Engineer: The target is a Mor transcription activator domain-containing protein from Pseudoalteromonas: MAELTIDLAVLPHGVRVYVAVLGVQKALKLLQEHQNRMFYIPAEPGPEHEFSKVFGTDLAMRIAQEHGCKSYQVPTAGKVLAQLRNRQIIEAYKAGAHVNQLVEQFGLTRQHITNLVRQAEPDAAAIEDWLGQRGDGHLQQELF

The starting design is a 67-residue minibinder: SSEELAIMYYEIYESVGEMPPEDGMSKILYKIALENLEEVIKEVKDNEELLKKLEEKKEKFKELLSQ

The predicted pose of the binder on its target:
């Protein structure tokens, strides 16, 4: 199946709303890089403030309007999201996506993408054997 | 295509909109998510079934935020 199949049931509730606000790629990147990180949210986070650099200036200001002068901890979700992201990258690569497209779509370095798809290449004969039992090469959908 | 993007957003919002906000930060994020959904609805054309589903999700979000 080539569709971007996000199993939303594996995401914690607080993480799901991040996806709804930022989109999958930006939410995954933010949570992967900053999960569990504590921020102090000033009343007016300027663009140079660390919170604004991480969340984006517009989102940071909107959050500060109702949650300013408070500490906030980014939820723990990066491990689950990273696994899902990696599977999506590998599935897209197997479906014919070029590495350049994956770099742009997922916001990872080319080296990171290349390492992921190299690990997934079917040099492992055992993977080929297990795929022979699979009868479900049915759905391919392009996402993004 | 914009229709494929709208379907993806519907599935995301379906997952989010079934849970009430747990704290003030979540409520702010839900408000922003509702605004994004409203913009997505404006871009859907010639798919009445998808529009109906998106409008239903929008109403659920509004109900969650009014609590």
């Amino acid at each position: 199946m080539a569709e971007l199949t996000i199993d939303l049931a594996v995401l914690p509730h607080g993480v799901r709303v991040y996806v709804a606000v930022l989109g999958v790629q930006k939410a995954l990147k933010l949570l992967q890089e900053h999960q569990n990180r504590m921020f102090y949210i000033p009343a007016e986070p300027g663009p140079e403030h660390e919170f604004s650099k991480v969340f984006g200036t517009d989102l940071a200001m909107r959050i500060a309007q109702e949650h300013g002068c408070k500490s906030y901890q980014v939820p723990t979700a990066g491990k689950v999201l990273a696994q899902l992201r990696n599977r999506q990258i590998i599935e897209a690569y197997k479906a014919g996506a070029h590495v350049n497209q994956l770099v742009e779509q997922f916001g990872l370095t080319r080296q990171h993408i290349t390492n992921l798809v190299r690990q997934a290449e079917p040099d492992a004969a055992a993977i080929e054997d297990w795929l022979g039992q699979r009868g479900d090469g049915h759905l391919q959908q392009e996402l993004f | 295509s914009s229709e494929e993007l709208a379907i993806m957003y519907y599935e995301i919002y379906e997952s989010v909109g079934e849970m009430p906000p747990e704290d003030g930060m979540s409520k702010i994020l839900y408000k922003i998510a509702l605004e994004n959904l409203e913009e997505v609805i404006k871009e859907v054309k010639d798919n009445e079934e998808l529009l109906k589903k998106l409008e239903e999700k929008k109403e659920k979000f509004k109900e969650l935020l009014s609590q």

How does it sit?

Analyst: Every structure and outcome here is computed, not measured. The binder's first two helices and connecting loop lie against the target helix spanning His13 to Val21. Its second helix also reaches target Arg62, Ile63, Glu66 and His67. This design is the first parent, and a parent stays until a variant beats it.

Engineer: Start with L5A, E11Q and E35W. Binder Leu5 has no steady contact, Glu11 grazes target Leu8, and Glu35 forms a salt bridge with target Arg62.

Analyst: The set is predicted to diminish binding. No reliable pose emerges, possibly because tryptophan cannot pair with arginine's charge.

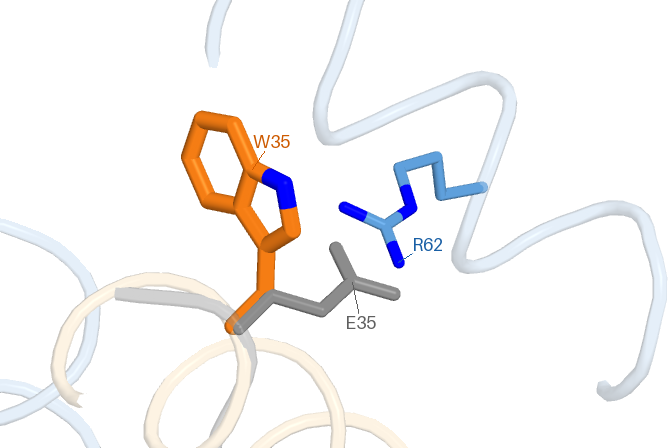
E35W is overlaid near target Arg62, with the old side chain gray, the new orange and target residues blue. Each close-up shows one of several predicted models, with close polar atoms joined by dashes; the text goes by what most predictions agree on, which may be fewer bonds.

Engineer: What about V16I, M25L and A33V? Val16 touches target Arg16 and Val17, Met25 meets Ile63, His67 and Tyr72, and Ala33 faces Ala20.

Analyst: These are predicted to diminish binding, leaving the placement uncertain. All stay hydrophobic, so added bulk or branching may be the problem.

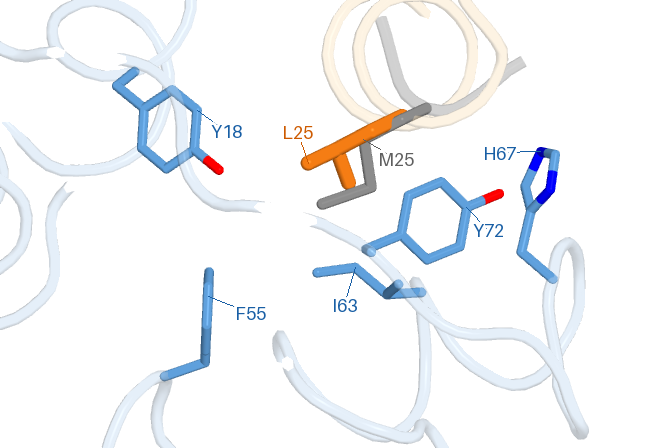
M25L is shown with target Ile63, His67 and Tyr72.

Engineer: Next come Y13E, I32T and E35N. Tyr13 hydrogen-bonds to target Ala20's backbone, Ile32 rests against Val21 and Arg62, and Glu35 pairs with Arg62.

Analyst: Together they are predicted to diminish binding. The pose is unresolved, perhaps because hydrophobic cover and a charge pair go at once.

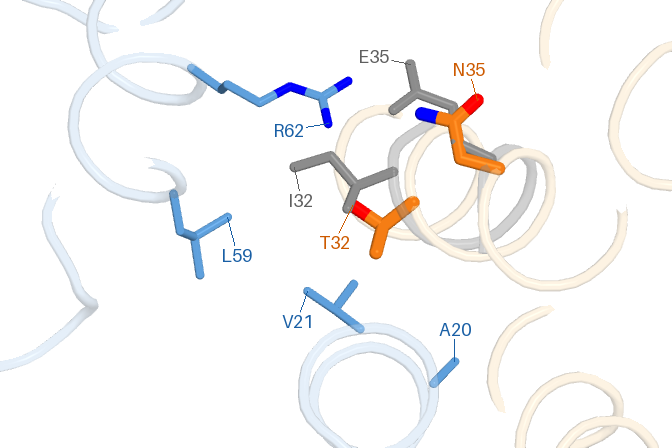
I32T and E35N are overlaid near target Val21 and Arg62.

Engineer: And Y13F, I28D and Y30L? Tyr13 bonds to target Ala20, Ile28 touches Ile63, Glu66 and His67, and Tyr30 covers Val17 and hydrogen-bonds to His13.

Analyst: This round is predicted to diminish binding, with no dependable pose. Both hydroxyls disappear, and aspartate may be repelled by target Glu66.

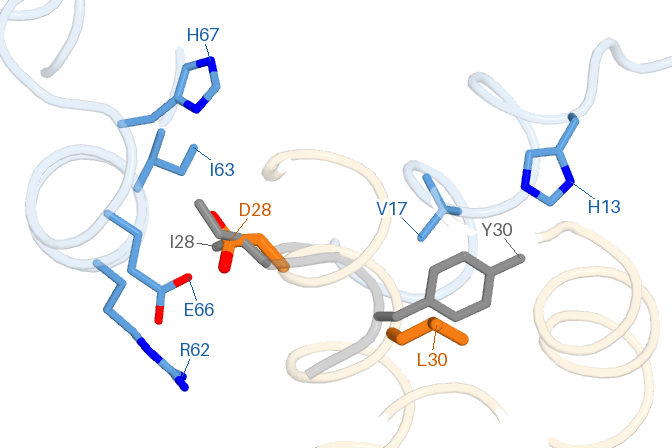
I28D and Y30L are overlaid near target His13, Ile63 and Glu66.

Engineer: Take I28K, Y30H and K31R. Ile28 and Tyr30 have those same contacts, and Lys31 forms a salt bridge with target Glu66.

Analyst: The trio is predicted to diminish binding, and the docking is unclear. Either charge at binder position 28 may sit poorly against target Ile63, though neither is tried alone.

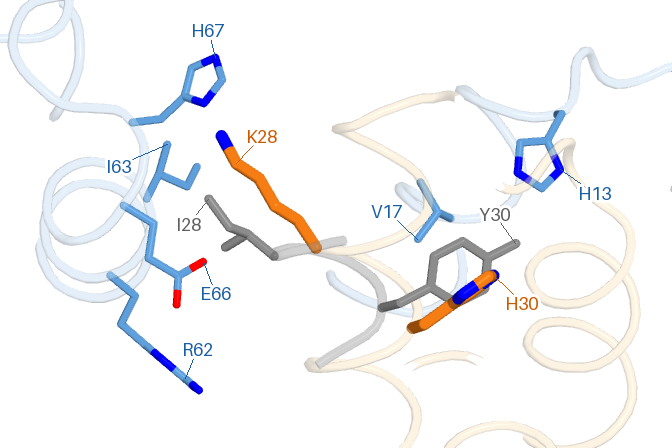
I28K and Y30H are overlaid near target His13, Ile63 and Glu66.

Engineer: How about L29F, A33D and E35D? Leu29 nestles against target Val17, Tyr18 and Val21, Ala33 faces Ala20, and Glu35 reaches Arg62.

Analyst: They are predicted to diminish binding. Without a settled pose, I can only suspect that the rigid ring and Asp33 fit this nonpolar surface badly.

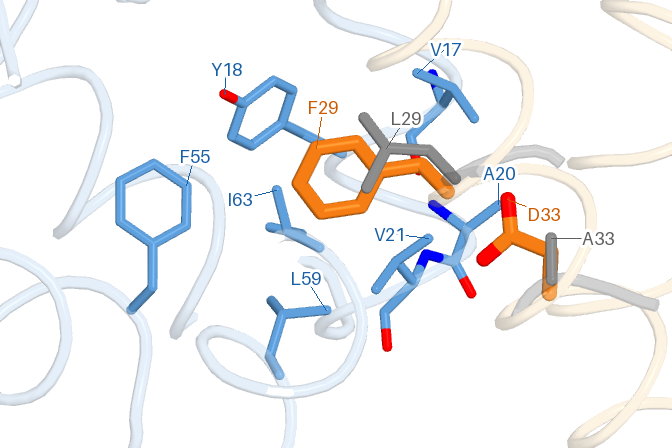
L29F and A33D are overlaid near target Tyr18, Ala20 and Val21.

Engineer: Consider P20A, M25I and Y30V. Pro20 has no steady contact, Met25 meets target Ile63, His67 and Tyr72, and Tyr30 meets His13 and Val17.

Analyst: The combination is predicted to diminish binding and gives no trustworthy pose. Shorter, branched side chains may fall short of those partners.

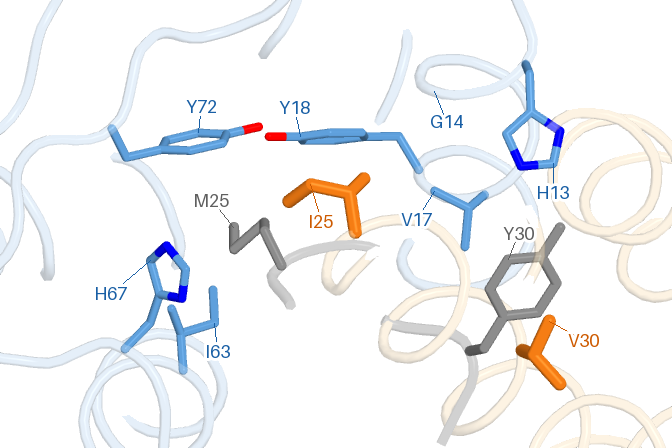
M25I and Y30V are overlaid near target His13, Val17 and Tyr72.

Engineer: What of M19W, M25H and Y30W? Met19 leans on target His13, and the other two sit as before.

Analyst: These rings are predicted to diminish binding. No clear arrangement appears, and they may accommodate the surface less well than the side chains they replace.

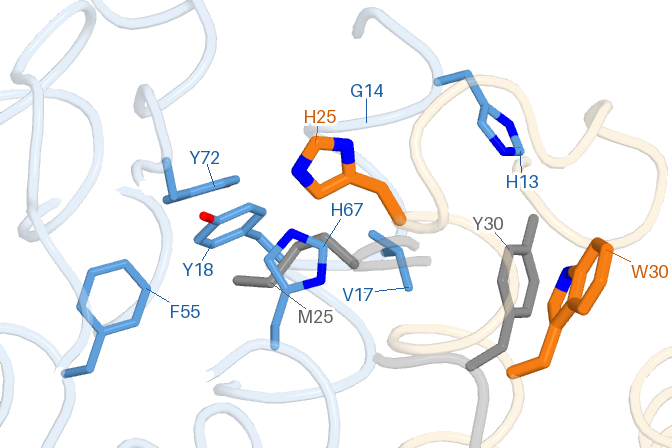
M25H and Y30W are overlaid near target His13, His67 and Tyr72.

Engineer: Now L5Q, L29I and A33E. Leu5 lacks a steady partner, Leu29 touches target Val17, Tyr18 and Val21, and Ala33 touches Ala20.

Analyst: This variant is predicted to diminish binding, its position left uncertain. Glutamate may be too large and polar opposite target Ala20.

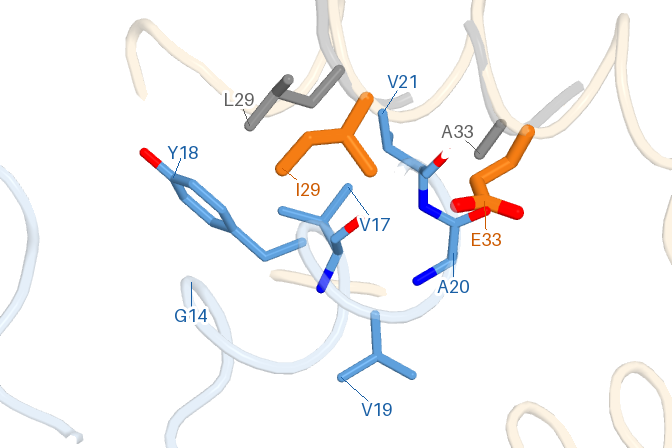
L29I and A33E are overlaid near target Val17, Ala20 and Val21.

Engineer: And M19S, P20L and A33R? Met19 contacts target His13, Pro20 nothing steadily, and Ala33 contacts Ala20.

Analyst: The changes are predicted to diminish binding, without a credible pose. Every replacement for binder Ala33 is larger, which suggests crowding, though other changes always accompany it.

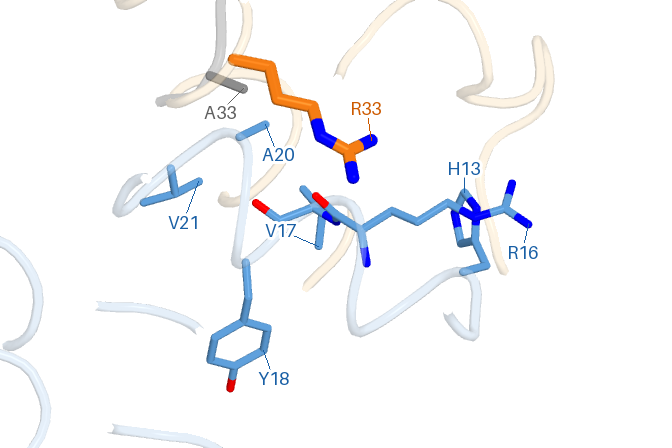
A33R is overlaid near target Val17, Ala20 and Val21.

Engineer: Then M8Y, S15W and L29M. Met8 brushes target Leu4, Ser15 touches Leu8, and Leu29 meets Val17, Tyr18 and Val21.

Analyst: This set is predicted to boost binding greatly and becomes the parent. The pose shifts. Trp15 lies against target Leu8, Leu11, Arg16 and Val19, with a backbone hydrogen bond to Arg16. Met29 keeps leucine's partners and adds Ile63, while Tyr8 grazes Val24 and Leu131.

Broader hydrophobic contact may explain the gain, but no single change earns the credit. It comes despite binder Ile12 leaving target Val19, and Tyr30 and Asn36 losing hydrogen bonds to His13 and Val21, respectively.

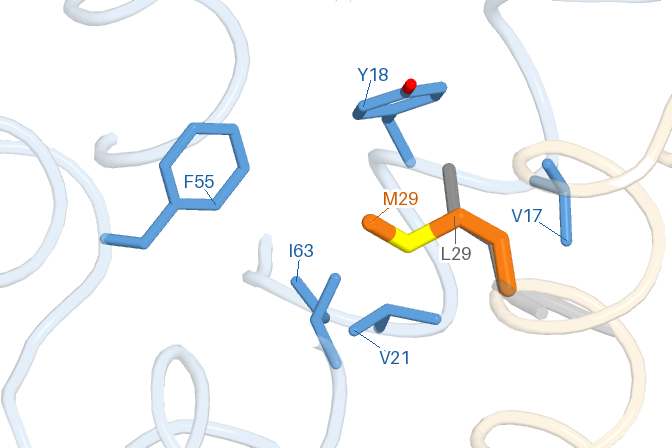
L29M is shown in the new pose with target Val17, Tyr18, Val21 and Ile63.

Engineer: From that parent, what about E11M, M29Q and Y30R? Glu11 has no steady contact, Met29 fills that hydrophobic patch, and Tyr30 touches target Val17.

Analyst: They are predicted to diminish binding sharply, and no firm pose remains. Glutamine resembles methionine in length, but its amide probably suits the patch poorly.

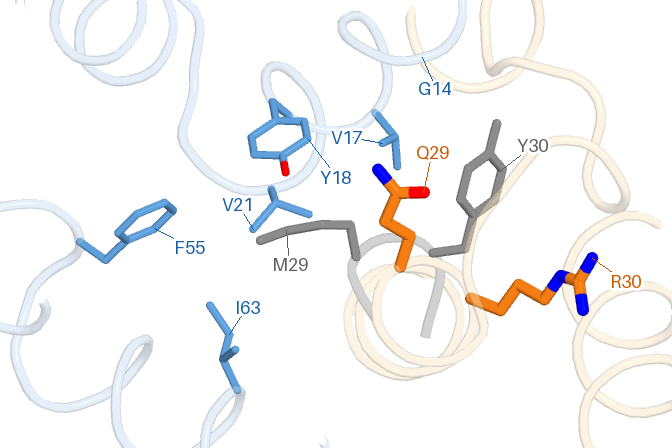
M29Q and Y30R are overlaid near target Val17, Tyr18 and Ile63.

Engineer: Take Y8M, V16I and Y30L. Tyr8 skims target Val24 and Leu131, Val16 touches Arg16 and Val17, and Tyr30 touches Val17.

Analyst: The round is predicted to diminish binding heavily, with the docking unresolved. Two aromatic rings go, but their light contacts hardly explain so large a loss.

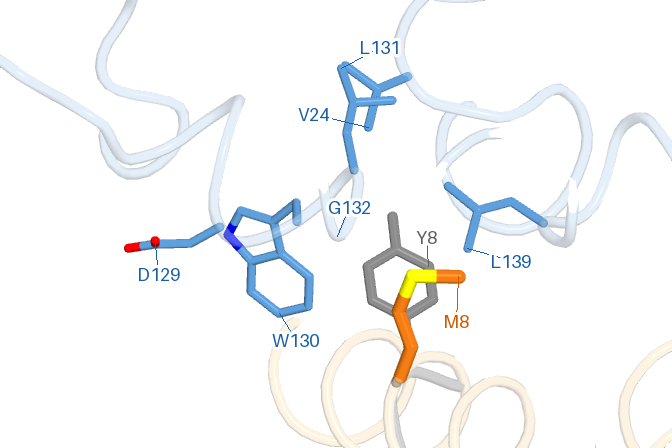
Y8M is overlaid near target Val24 and Leu131.

Engineer: What about W15S, L37I and K57L? Trp15 covers target Leu8, Leu11, Arg16 and Val19, while Leu37 and Lys57 have no steady contact.

Analyst: These are predicted to boost binding greatly, giving a new parent in a shifted pose. Ser15 touches and hydrogen-bonds to target Arg16. Binder Tyr8 settles against target Val24, and Tyr9 meets Gly23 and bonds to Val24's backbone. Binder Ile28, Met29 and Tyr30 lose target His67, Ile63 and Val17, respectively.

Ile37 and Leu57 have no steady target contact either. They might adjust the binder's own fold, or the smaller serine might let helix 1 reseat.

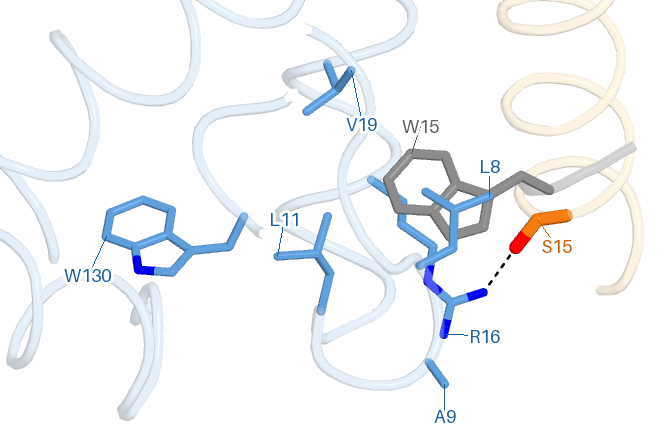
W15S is shown with target Leu8, Leu11, Arg16 and Val19.

Engineer: On this parent, consider Y9L, V40N and E43F. Tyr9 touches target Gly23 and Leu143 and bonds to Val24, Val40 brushes Leu143, and Glu43 lacks a steady partner.

Analyst: The trio is predicted to diminish binding steeply. The pose becomes unreliable, plausibly because leucine offers neither tyrosine's flat ring nor its hydroxyl.

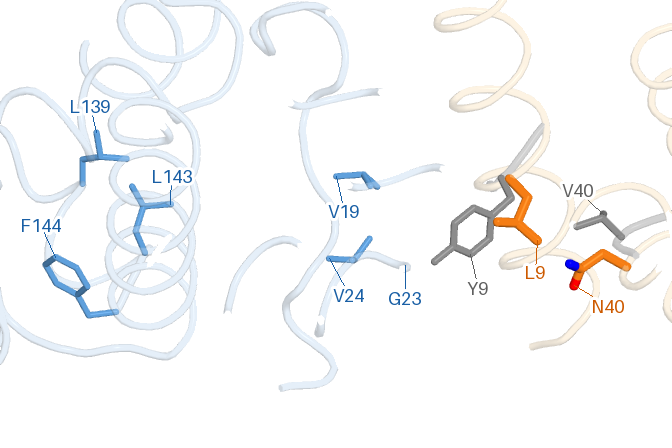
Y9L and V40N are shown with target Gly23, Val24 and Leu143.

Engineer: And I12R, V16I and Y30N? Ile12 meets target Leu8, Val19 and Ala20. Val16 touches Arg16 and Val17, and both its backbone and Tyr30 hydrogen-bond to His13.

Analyst: This variant is predicted to diminish binding severely, with no convincing placement. Arginine probably brings charge into a nonpolar site. V16I appears in another losing set, but is never isolated.

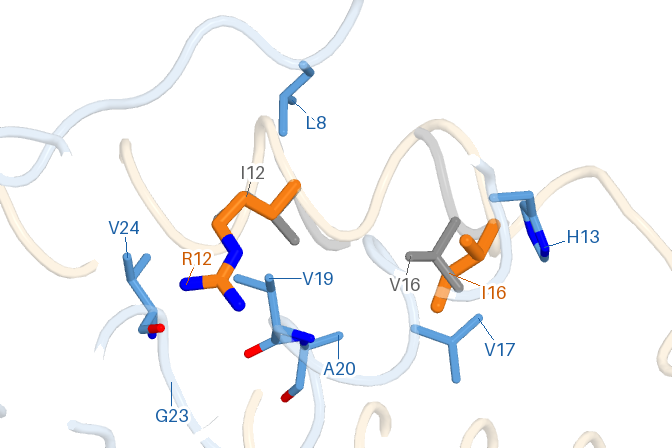
I12R and V16I are overlaid near target Leu8, Val17, Val19 and Ala20.

Engineer: How about L5K, Y8M and L57V? Leu5 rests on target Phe144, Tyr8 meets Thr5 and Val24, and Leu57 has no steady contact.

Analyst: They are predicted to diminish binding greatly, leaving the pose in doubt. Lysine may cover Phe144 poorly, and methionine may not replace the ring's broad contact.

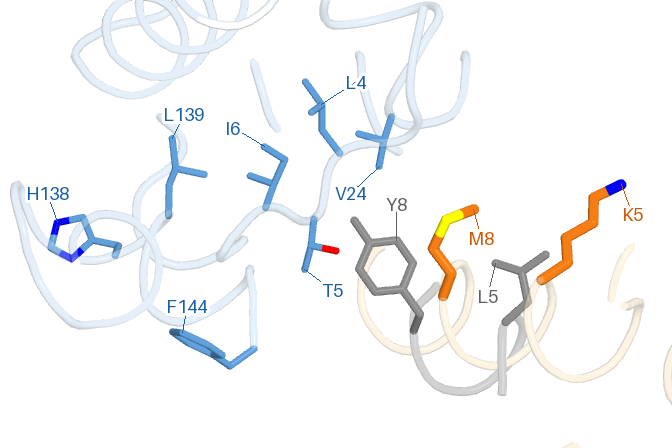
Y8M and L5K are shown with target Thr5, Val24 and Phe144.

Engineer: Which design comes out best overall?

Analyst: The parent carrying M8Y, L29M, L37I and K57L, with position 15 back to serine. It is predicted to bind far better than the start, with a confidently modelled interface. Its sequence is: SSEELAIYYYEIYESVGEMPPEDGMSKIMYKIALENIEEVIKEVKDNEELLKKLEELKEKFKELLSQ

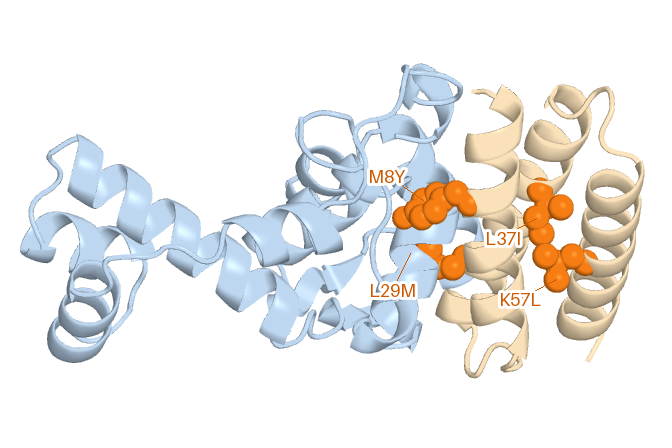
The final complex shows the target in pale blue, the binder in pale orange and side chains differing from the start as orange spheres.

Engineer: So what does this target want?

Analyst: The predictions favor hydrophobic cover along its Val17 to Val24 stretch, from binder Ile12, Tyr13, Val16, Met29 and Ile32, with a small residue at 33. Binder Met25 and Ile28 extend that cover to target Ile63. On helix 1, they favor tyrosines at 8 and 9 near target Val24, and leucine at 5 against Phe144.

Polar contacts complete the interface: binder Ser15 with target Arg16, Tyr30 with His13, Glu35 with Arg62, and Asn36 with the backbone of Ala20 and Val21.

The predictions argue against charged or polar replacements at binder positions 12, 28, 29 and 32, extra bulk at 16 or 33, and giving up Met25, Glu35 or those tyrosines. Since changes always come in threes, each individual preference remains an inference.